A helical minibinder against a cyanobacterial HTH cro/C1-type domain

A patch of nonpolar side chains bordered by charges poses a double problem: a partner must cover the oily surface closely, yet leave no polar group at the rim stranded without water or a mate. The site considered here, on an HTH cro/C1-type domain-containing protein from Cyanobacteriota, was of this kind, with methionine, leucine and isoleucine lying between glutamates and lysines. All structures and effects on binding described here are computed estimates, not experimental measurements.

The target sequence was MSIHKQIINQPEIGQFIYEIRLVMGLTQEELAIILGVTLPTVNRWENGHNKPSKLAVQQIEVLVEKLGEKGQKILAKYHLAT

The starting binder, of 64 residues, was SEEEEEELRRAARRMLIILLIRYLRGDGPSPKMRRMMRYFFRYLRSPEDGPDEEARRAVIAFLQ

Folding the sequences together gives this model.
């Protein structure tokens, strides 16, 4: 199973997104700008009200991979394969 | 044109991601890199049909 499919199926996807954002040192608004979505959308993801779209997950996957070891540490915490 | 503005915003977003990753993986933020990232965020935060012109000019100059 590819990493983005594992991310999509993660029951705590909101907490995962929050931790990625914190490692990157971004506000919710700044993450929204980077992903091309609205601030309320990121907020709803992080609070567990909505799941991110397939496109958004693919973008997050790219960011996680570019973070190197910092990204891999978060993936390991959520039991996501590299 | 509208099409050109959309292309500029896409290019700006791509470059902002590159800058952010360099910042996170490098020696930490230089003052120059931090200033440019602020201009990119300002530009992208502004409306597509009425962009922040100061930020837009800075982004264009950086992208050439």
């Amino acid at each position: 199973m590819s990493i983005h499919k594992q991310i999509i199926n993660q029951p705590e996807i909101g907490q995962f997104i929050y931790e990625i954002r914190l490692v990157m040192g971004l506000t919710q608004e700044e993450l929204a700008i980077i992903l091309g979505v609205t601030l309320p959308t990121v907020n709803r993801w992080e609070n567990g009200h909505n799941k991110p779209s397939k496109l958004a997950v693919q973008q997050i996957e790219v960011l996680v991979e570019k973070l190197g070891e910092k990204g891999q540490k978060i993936l390991a915490k959520y039991h996501l394969a590299t | 044109s509208e099409e050109e503005e959309e292309e500029l915003r896409r290019a700006a977003r791509r470059m902002l991601i590159i800058l952010l990753i360099r910042y996170l993986r490098g020696d930490g933020p230089s003052p120059k890199m931090r200033r440019m990232m602020r201009y990119f965020f300002r530009y992208l935060r502004s409306p597509e049909d009425g962009p922040d012109e100061e930020a837009r000019r800075a982004v264009i100059a950086f992208l050439q």

The binder's first helix laid R13, I17, L20, I21, L24 and R25 along the site, from target I33 and I34 across M24 and L26 to K66, L67 and K70. Its second helix brought F41, L44 and R45 against target E29, E30, I33 and I34. Each variant carried one substitution in the best design so far.

With L24A in place, predicted binding rose. Binder L24, in the first helix, had rested on target M24 and L67. Alanine gave up that packing but kept the backbone hydrogen bond to target K70. Elsewhere, binder L16 and L20 gained contact with target I34, and R25 with target L67, while L20 left target M24. The smaller side chain probably let the helix settle differently. L24A was carried forward.

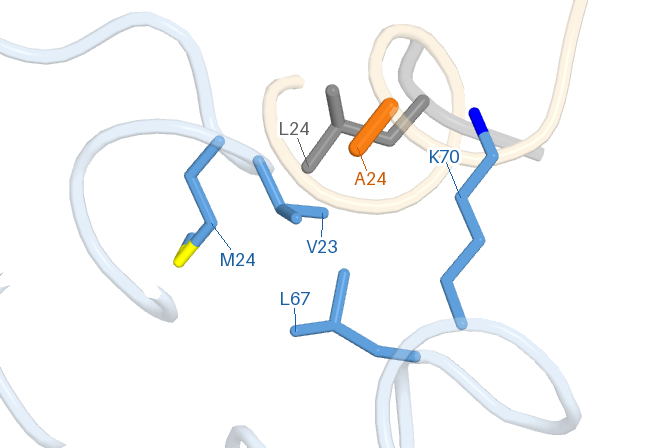
L24A near target V23, M24, L67 and K70, with the old side chain gray, the new one orange and target residues blue. These views use one predicted model apiece and draw its polar contacts as dashes; some don't hold up in repeat predictions, and the text doesn't count them.

Given I21L, the variant was expected to fall far short of the best design so far in binding the target. Binder I21 had packed against target M24, K66 and L67, whereas the leucine variant had no reliable pose. The two residues are isomers, so the position of the branch, rather than volume, seemed to matter.

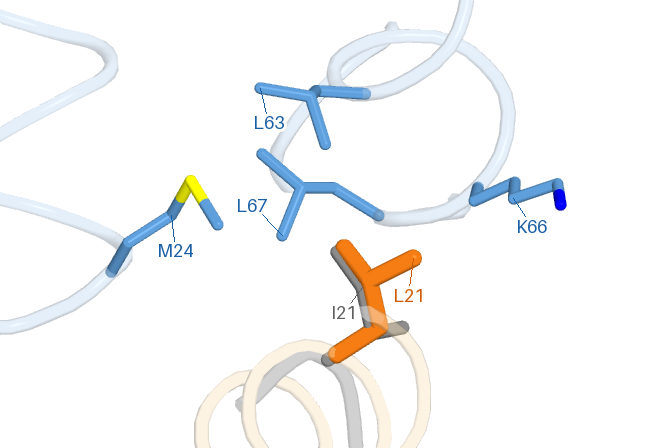
I21L beside target M24, L63, K66 and L67.

The M33Q variant was predicted to bind more strongly than the best design so far. Neither methionine nor glutamine at this position in the binder's second helix touched the target steadily. A hydrogen bond appeared between the backbone of binder G26, in a loop, and target K70, but the contacts did not explain how the substitution produced it. M33Q was kept alongside L24A.

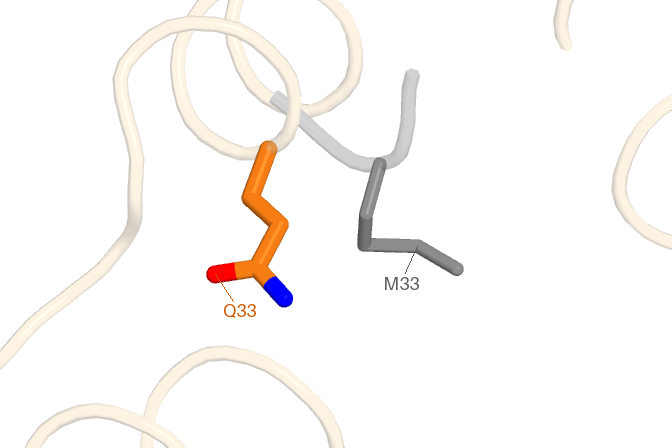
M33Q, with no target residue close enough to be drawn.

With F41L in place, modelled binding fell sharply. The ring of binder F41 had spanned target L26, E30, I33 and I34, and with leucine no dependable complex emerged. A smaller aliphatic group probably could not cover so broad a surface.

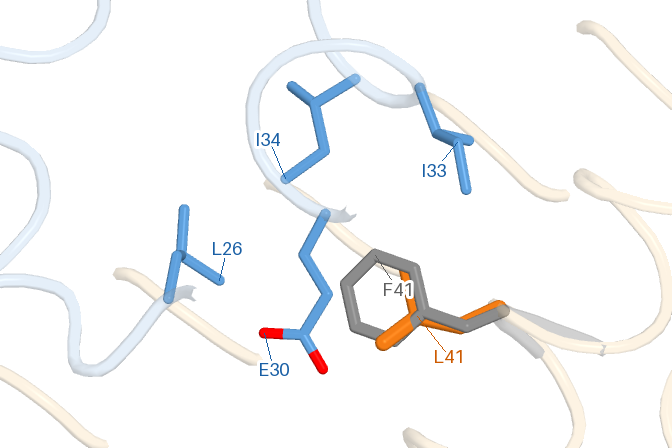
F41L among target L26, E30, I33 and I34.

Given L20M, the variant was expected to bind less well than the best design so far. Binder L20 had touched target L26 and I34, but methionine retained only L26, and a new contact between binder I21 and target L63 did not compensate. The flexible, unbranched chain may have filled the space less snugly.

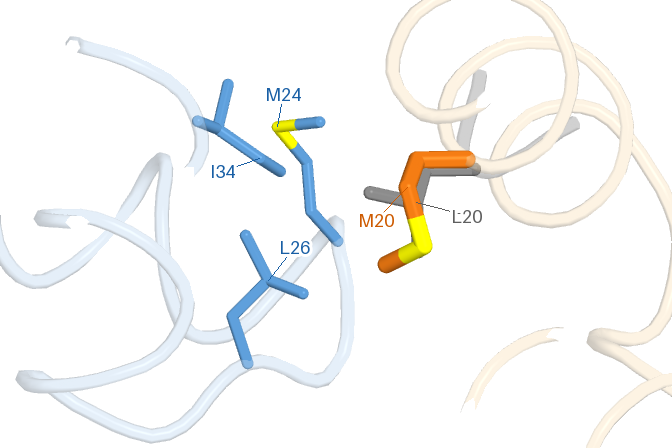
L20M with target M24, L26 and I34.

The F41Y variant was predicted to bind far more weakly than the best design so far. Tyrosine stayed on target E30 and I33 but lost L26 and I34, and the bond from binder G26 to target K70 disappeared. Its hydroxyl, costly to bury among hydrocarbons, plausibly displaced the ring from the nonpolar patch.

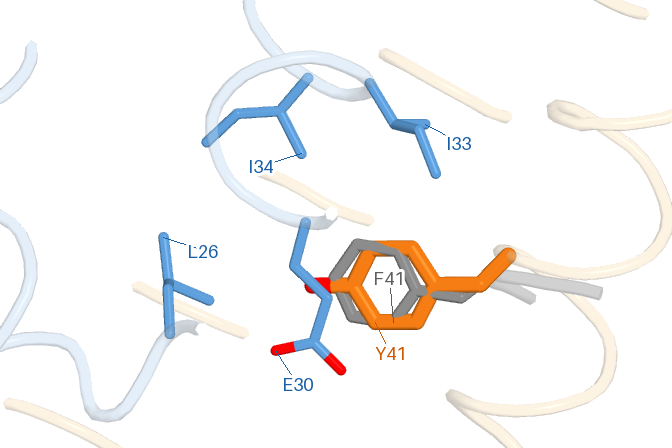
F41Y among target L26, E30, I33 and I34.

With R45F in place, computed binding dropped steeply. Binder R45, in the second helix, had lain against target E29 and formed a salt bridge with it. Phenylalanine offers a carboxylate no complementary charge, which may be why this variant could not be placed on the target with confidence.

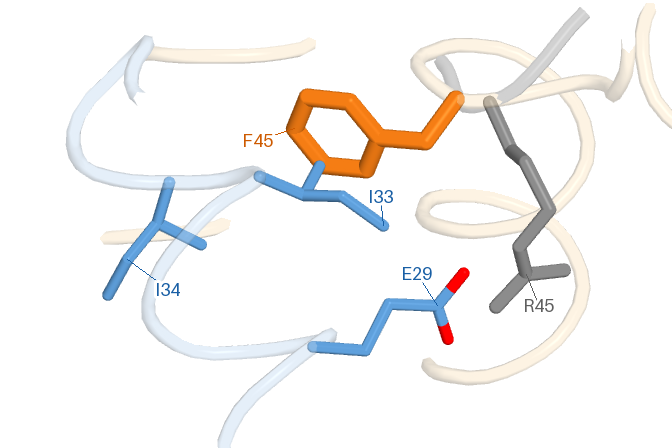
R45F, with the variant laid onto the earlier design's pose, near target E29, I33 and I34.

Given L20F, the variant was expected to trail the best design so far by a wide margin. The ring preserved leucine's contacts with target L26 and I34 and added M24, while binder I17 reached target L63. However, binder G26 lost its bond to target K70. The extra bulk may have shifted the helix, and more contact did not mean a better fit.

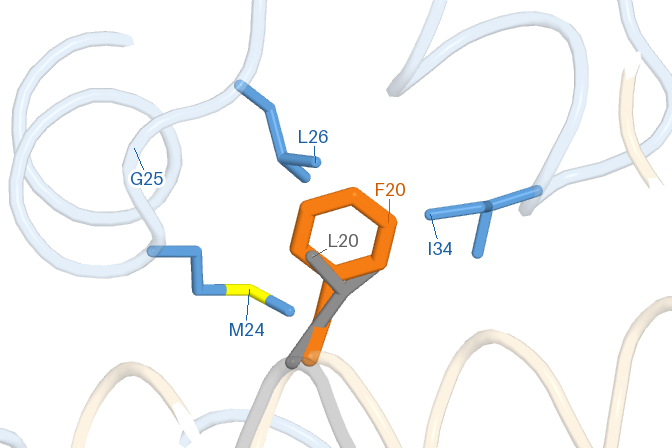
L20F with target M24, G25, L26 and I34.

The A24Q variant was predicted to bind much more weakly than the best design so far. Glutamine touched target M24, but the backbones of binder residues 24 and 26 both lost their hydrogen bonds to target K70. Binder L16 and R25 also left target I34 and L67, respectively, while R13 and I17 met target G36 and L63. As with the original leucine, a larger side chain here seemed to disturb the seating of the helix.

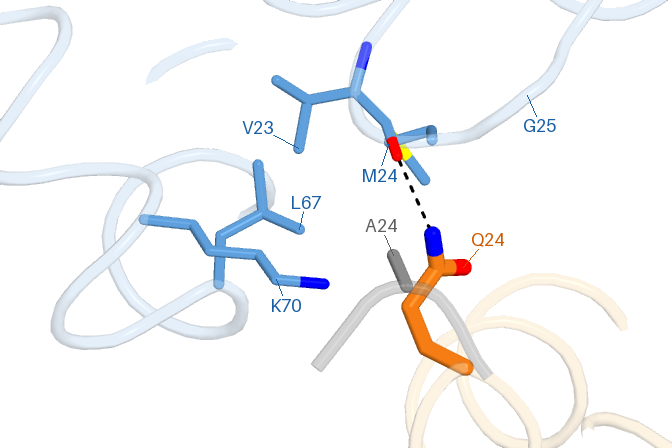
A24Q near target V23, M24, G25, L67 and K70.

With R13K in place, predicted binding stayed about level. Lysine at this first-helix position kept the hydrogen bond to the backbone of target I33, though it lost arginine's packing on I34. Either long, cationic donor apparently served, and R13 was retained.

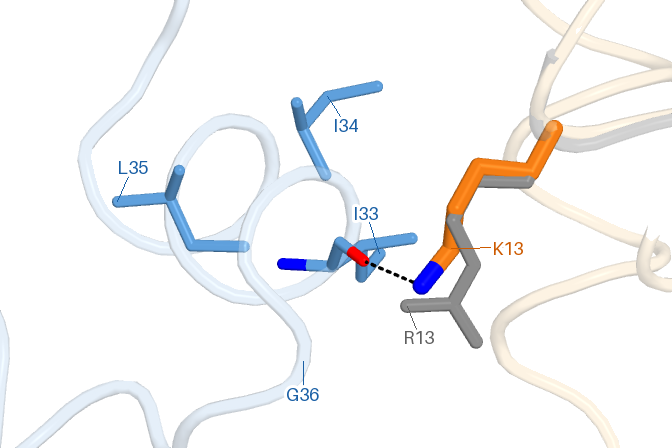
R13K beside target I33, I34, L35 and G36.

Given R25V, the variant was expected to fall short of the best design so far. Binder R25, at the end of the first helix, had donated a hydrogen bond to the backbone of target K66 and leaned on L67. Valine kept only the L67 contact. The loss of length or charge may have mattered, as may valine's modest helix propensity.

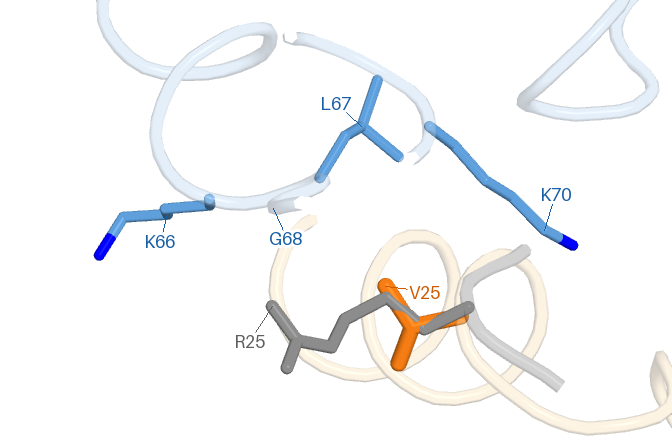
R25V beside target K66, L67, G68 and K70.

The I21F variant was predicted to bind far more weakly than the best design so far. Isoleucine's packing on target M24, K66 and L67 gave way to an uncertain pose. Together with I21L, this suggested a recess with exacting demands on shape, which hydrophobicity alone could not satisfy.

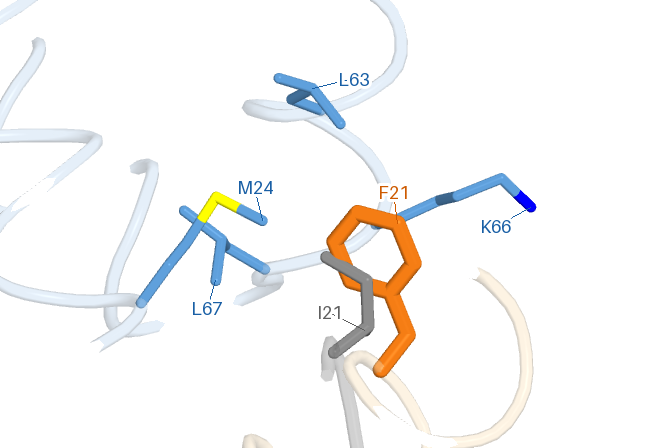
I21F beside target M24, L63, K66 and L67.

With L44I in place, modelled binding fell. Both side chains, on the binder's second helix, touched target I33, but in the variant binder R13 no longer packed on target I34. Moving the branch nearer the backbone may have nudged the two helices, although the contacts gave only a partial explanation.

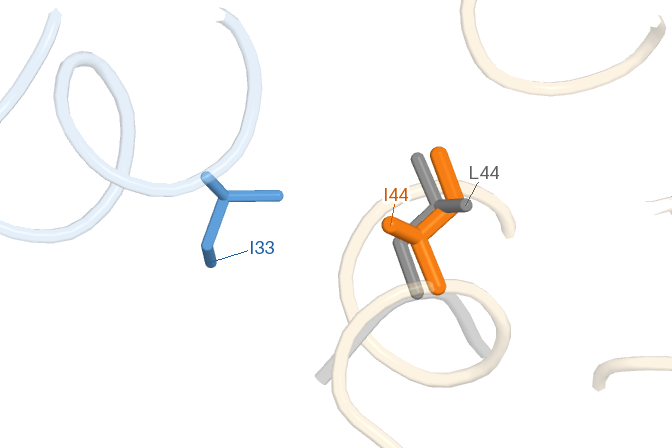
L44I against target I33.

Given L16M, the variant was expected to bind less well than the best design so far. Binder L16, in the first helix, had rested on target I34. Methionine only grazed that residue, and binder R13 lost its packing there too. As at position 20, branched leucine seemed the better cover for I34.

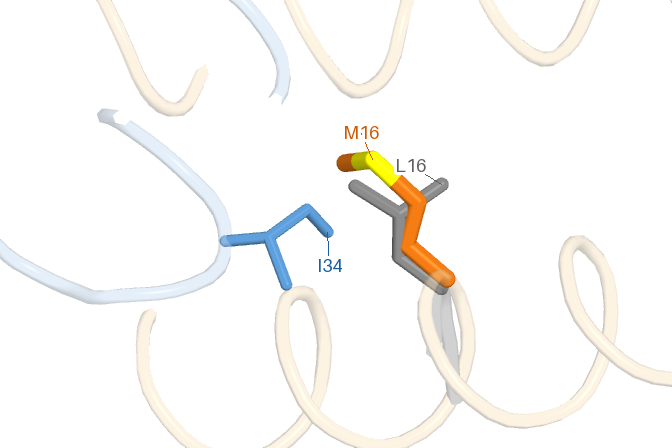
L16M next to target I34.

The R25A variant was predicted to bind more weakly than the best design so far. Alanine lost both the bond to target K66 and the packing on L67, leaving a faint touch on K70, and binder I21 also parted from target L67. Because alanine favors helices, poor helix propensity could not account for both this result and valine's; the missing long, charged chain was the likelier common cause.

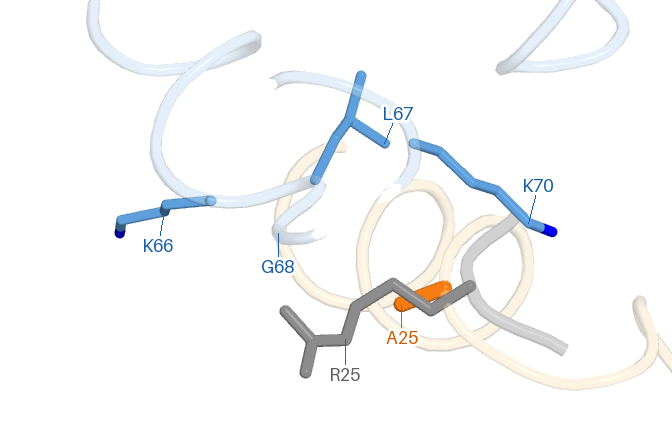
R25A beside target K66, L67, G68 and K70.

With R45K in place, computed binding was essentially unchanged. Lysine reproduced both the packing and the salt bridge with target E29, suggesting that the positive charge counted for more than the group carrying it. R45 was retained.

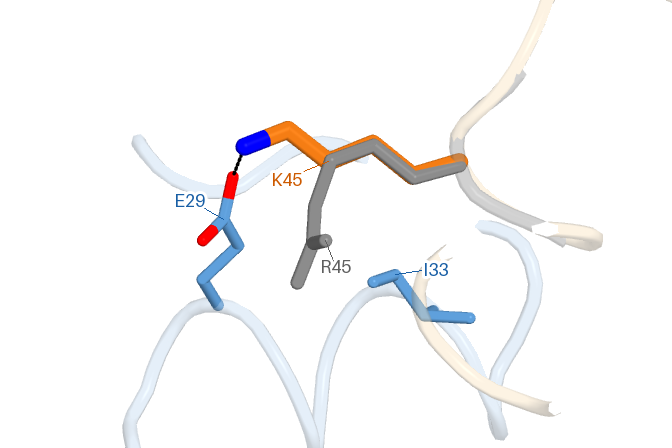
R45K near target E29 and I33.

Given R25K, the variant was expected to roughly equal the best design so far. Lysine packed on target L67 without the hydrogen bond to K66. That bond therefore appeared dispensable, provided the side chain remained long and cationic. R25 was retained.

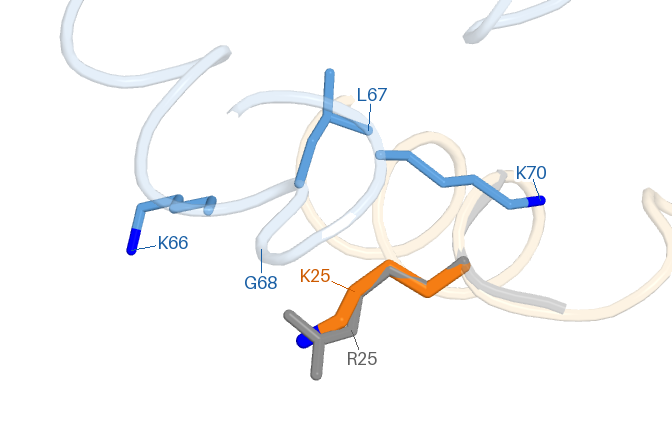
R25K beside target K66, L67, G68 and K70.

The best design overall combined L24A and M33Q. Its interface was modelled with confidence, and it was predicted to bind far better than the starting binder.

Its sequence was SEEEEEELRRAARRMLIILLIRYARGDGPSPKQRRMMRYFFRYLRSPEDGPDEEARRAVIAFLQ

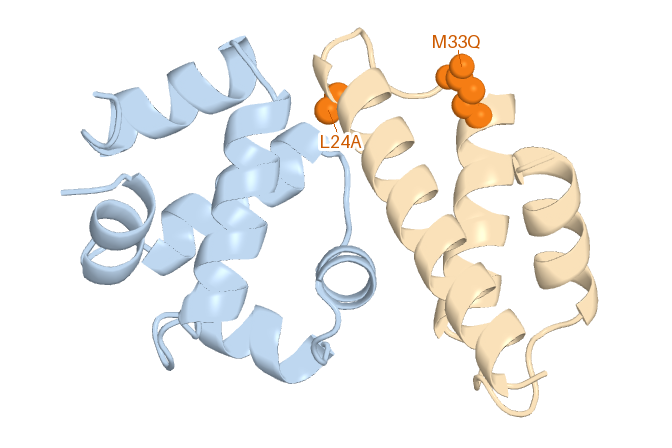
The whole final complex, with the target pale blue, the binder pale orange and the side chains that differ from the start as orange spheres.

The predictions favored a closely fitted nonpolar core. On the binder, this meant F41 across target L26, E30, I33 and I34; I21 against target M24, K66 and L67; and leucines at 16, 20 and 44 over target L26, I33 and I34. Binder I17 also touched target I34 but was never varied. Alanine was preferred at binder position 24, where the backbone, with that of G26, bonded to target K70, and glutamine was preferred to methionine at binder position 33, for reasons that remained unclear.

At the rim, the predictions favored long cationic side chains, either arginine or lysine, at binder position 13 for the backbone of target I33, at 25 beside target L67, and at 45 opposite target E29. They disfavored added bulk at binder positions 20, 21 and 24, a smaller or hydroxylated side chain at 41, short residues at 25 and an uncharged ring at 45. Even conservative exchanges among leucine, isoleucine and methionine in the core lowered predicted binding.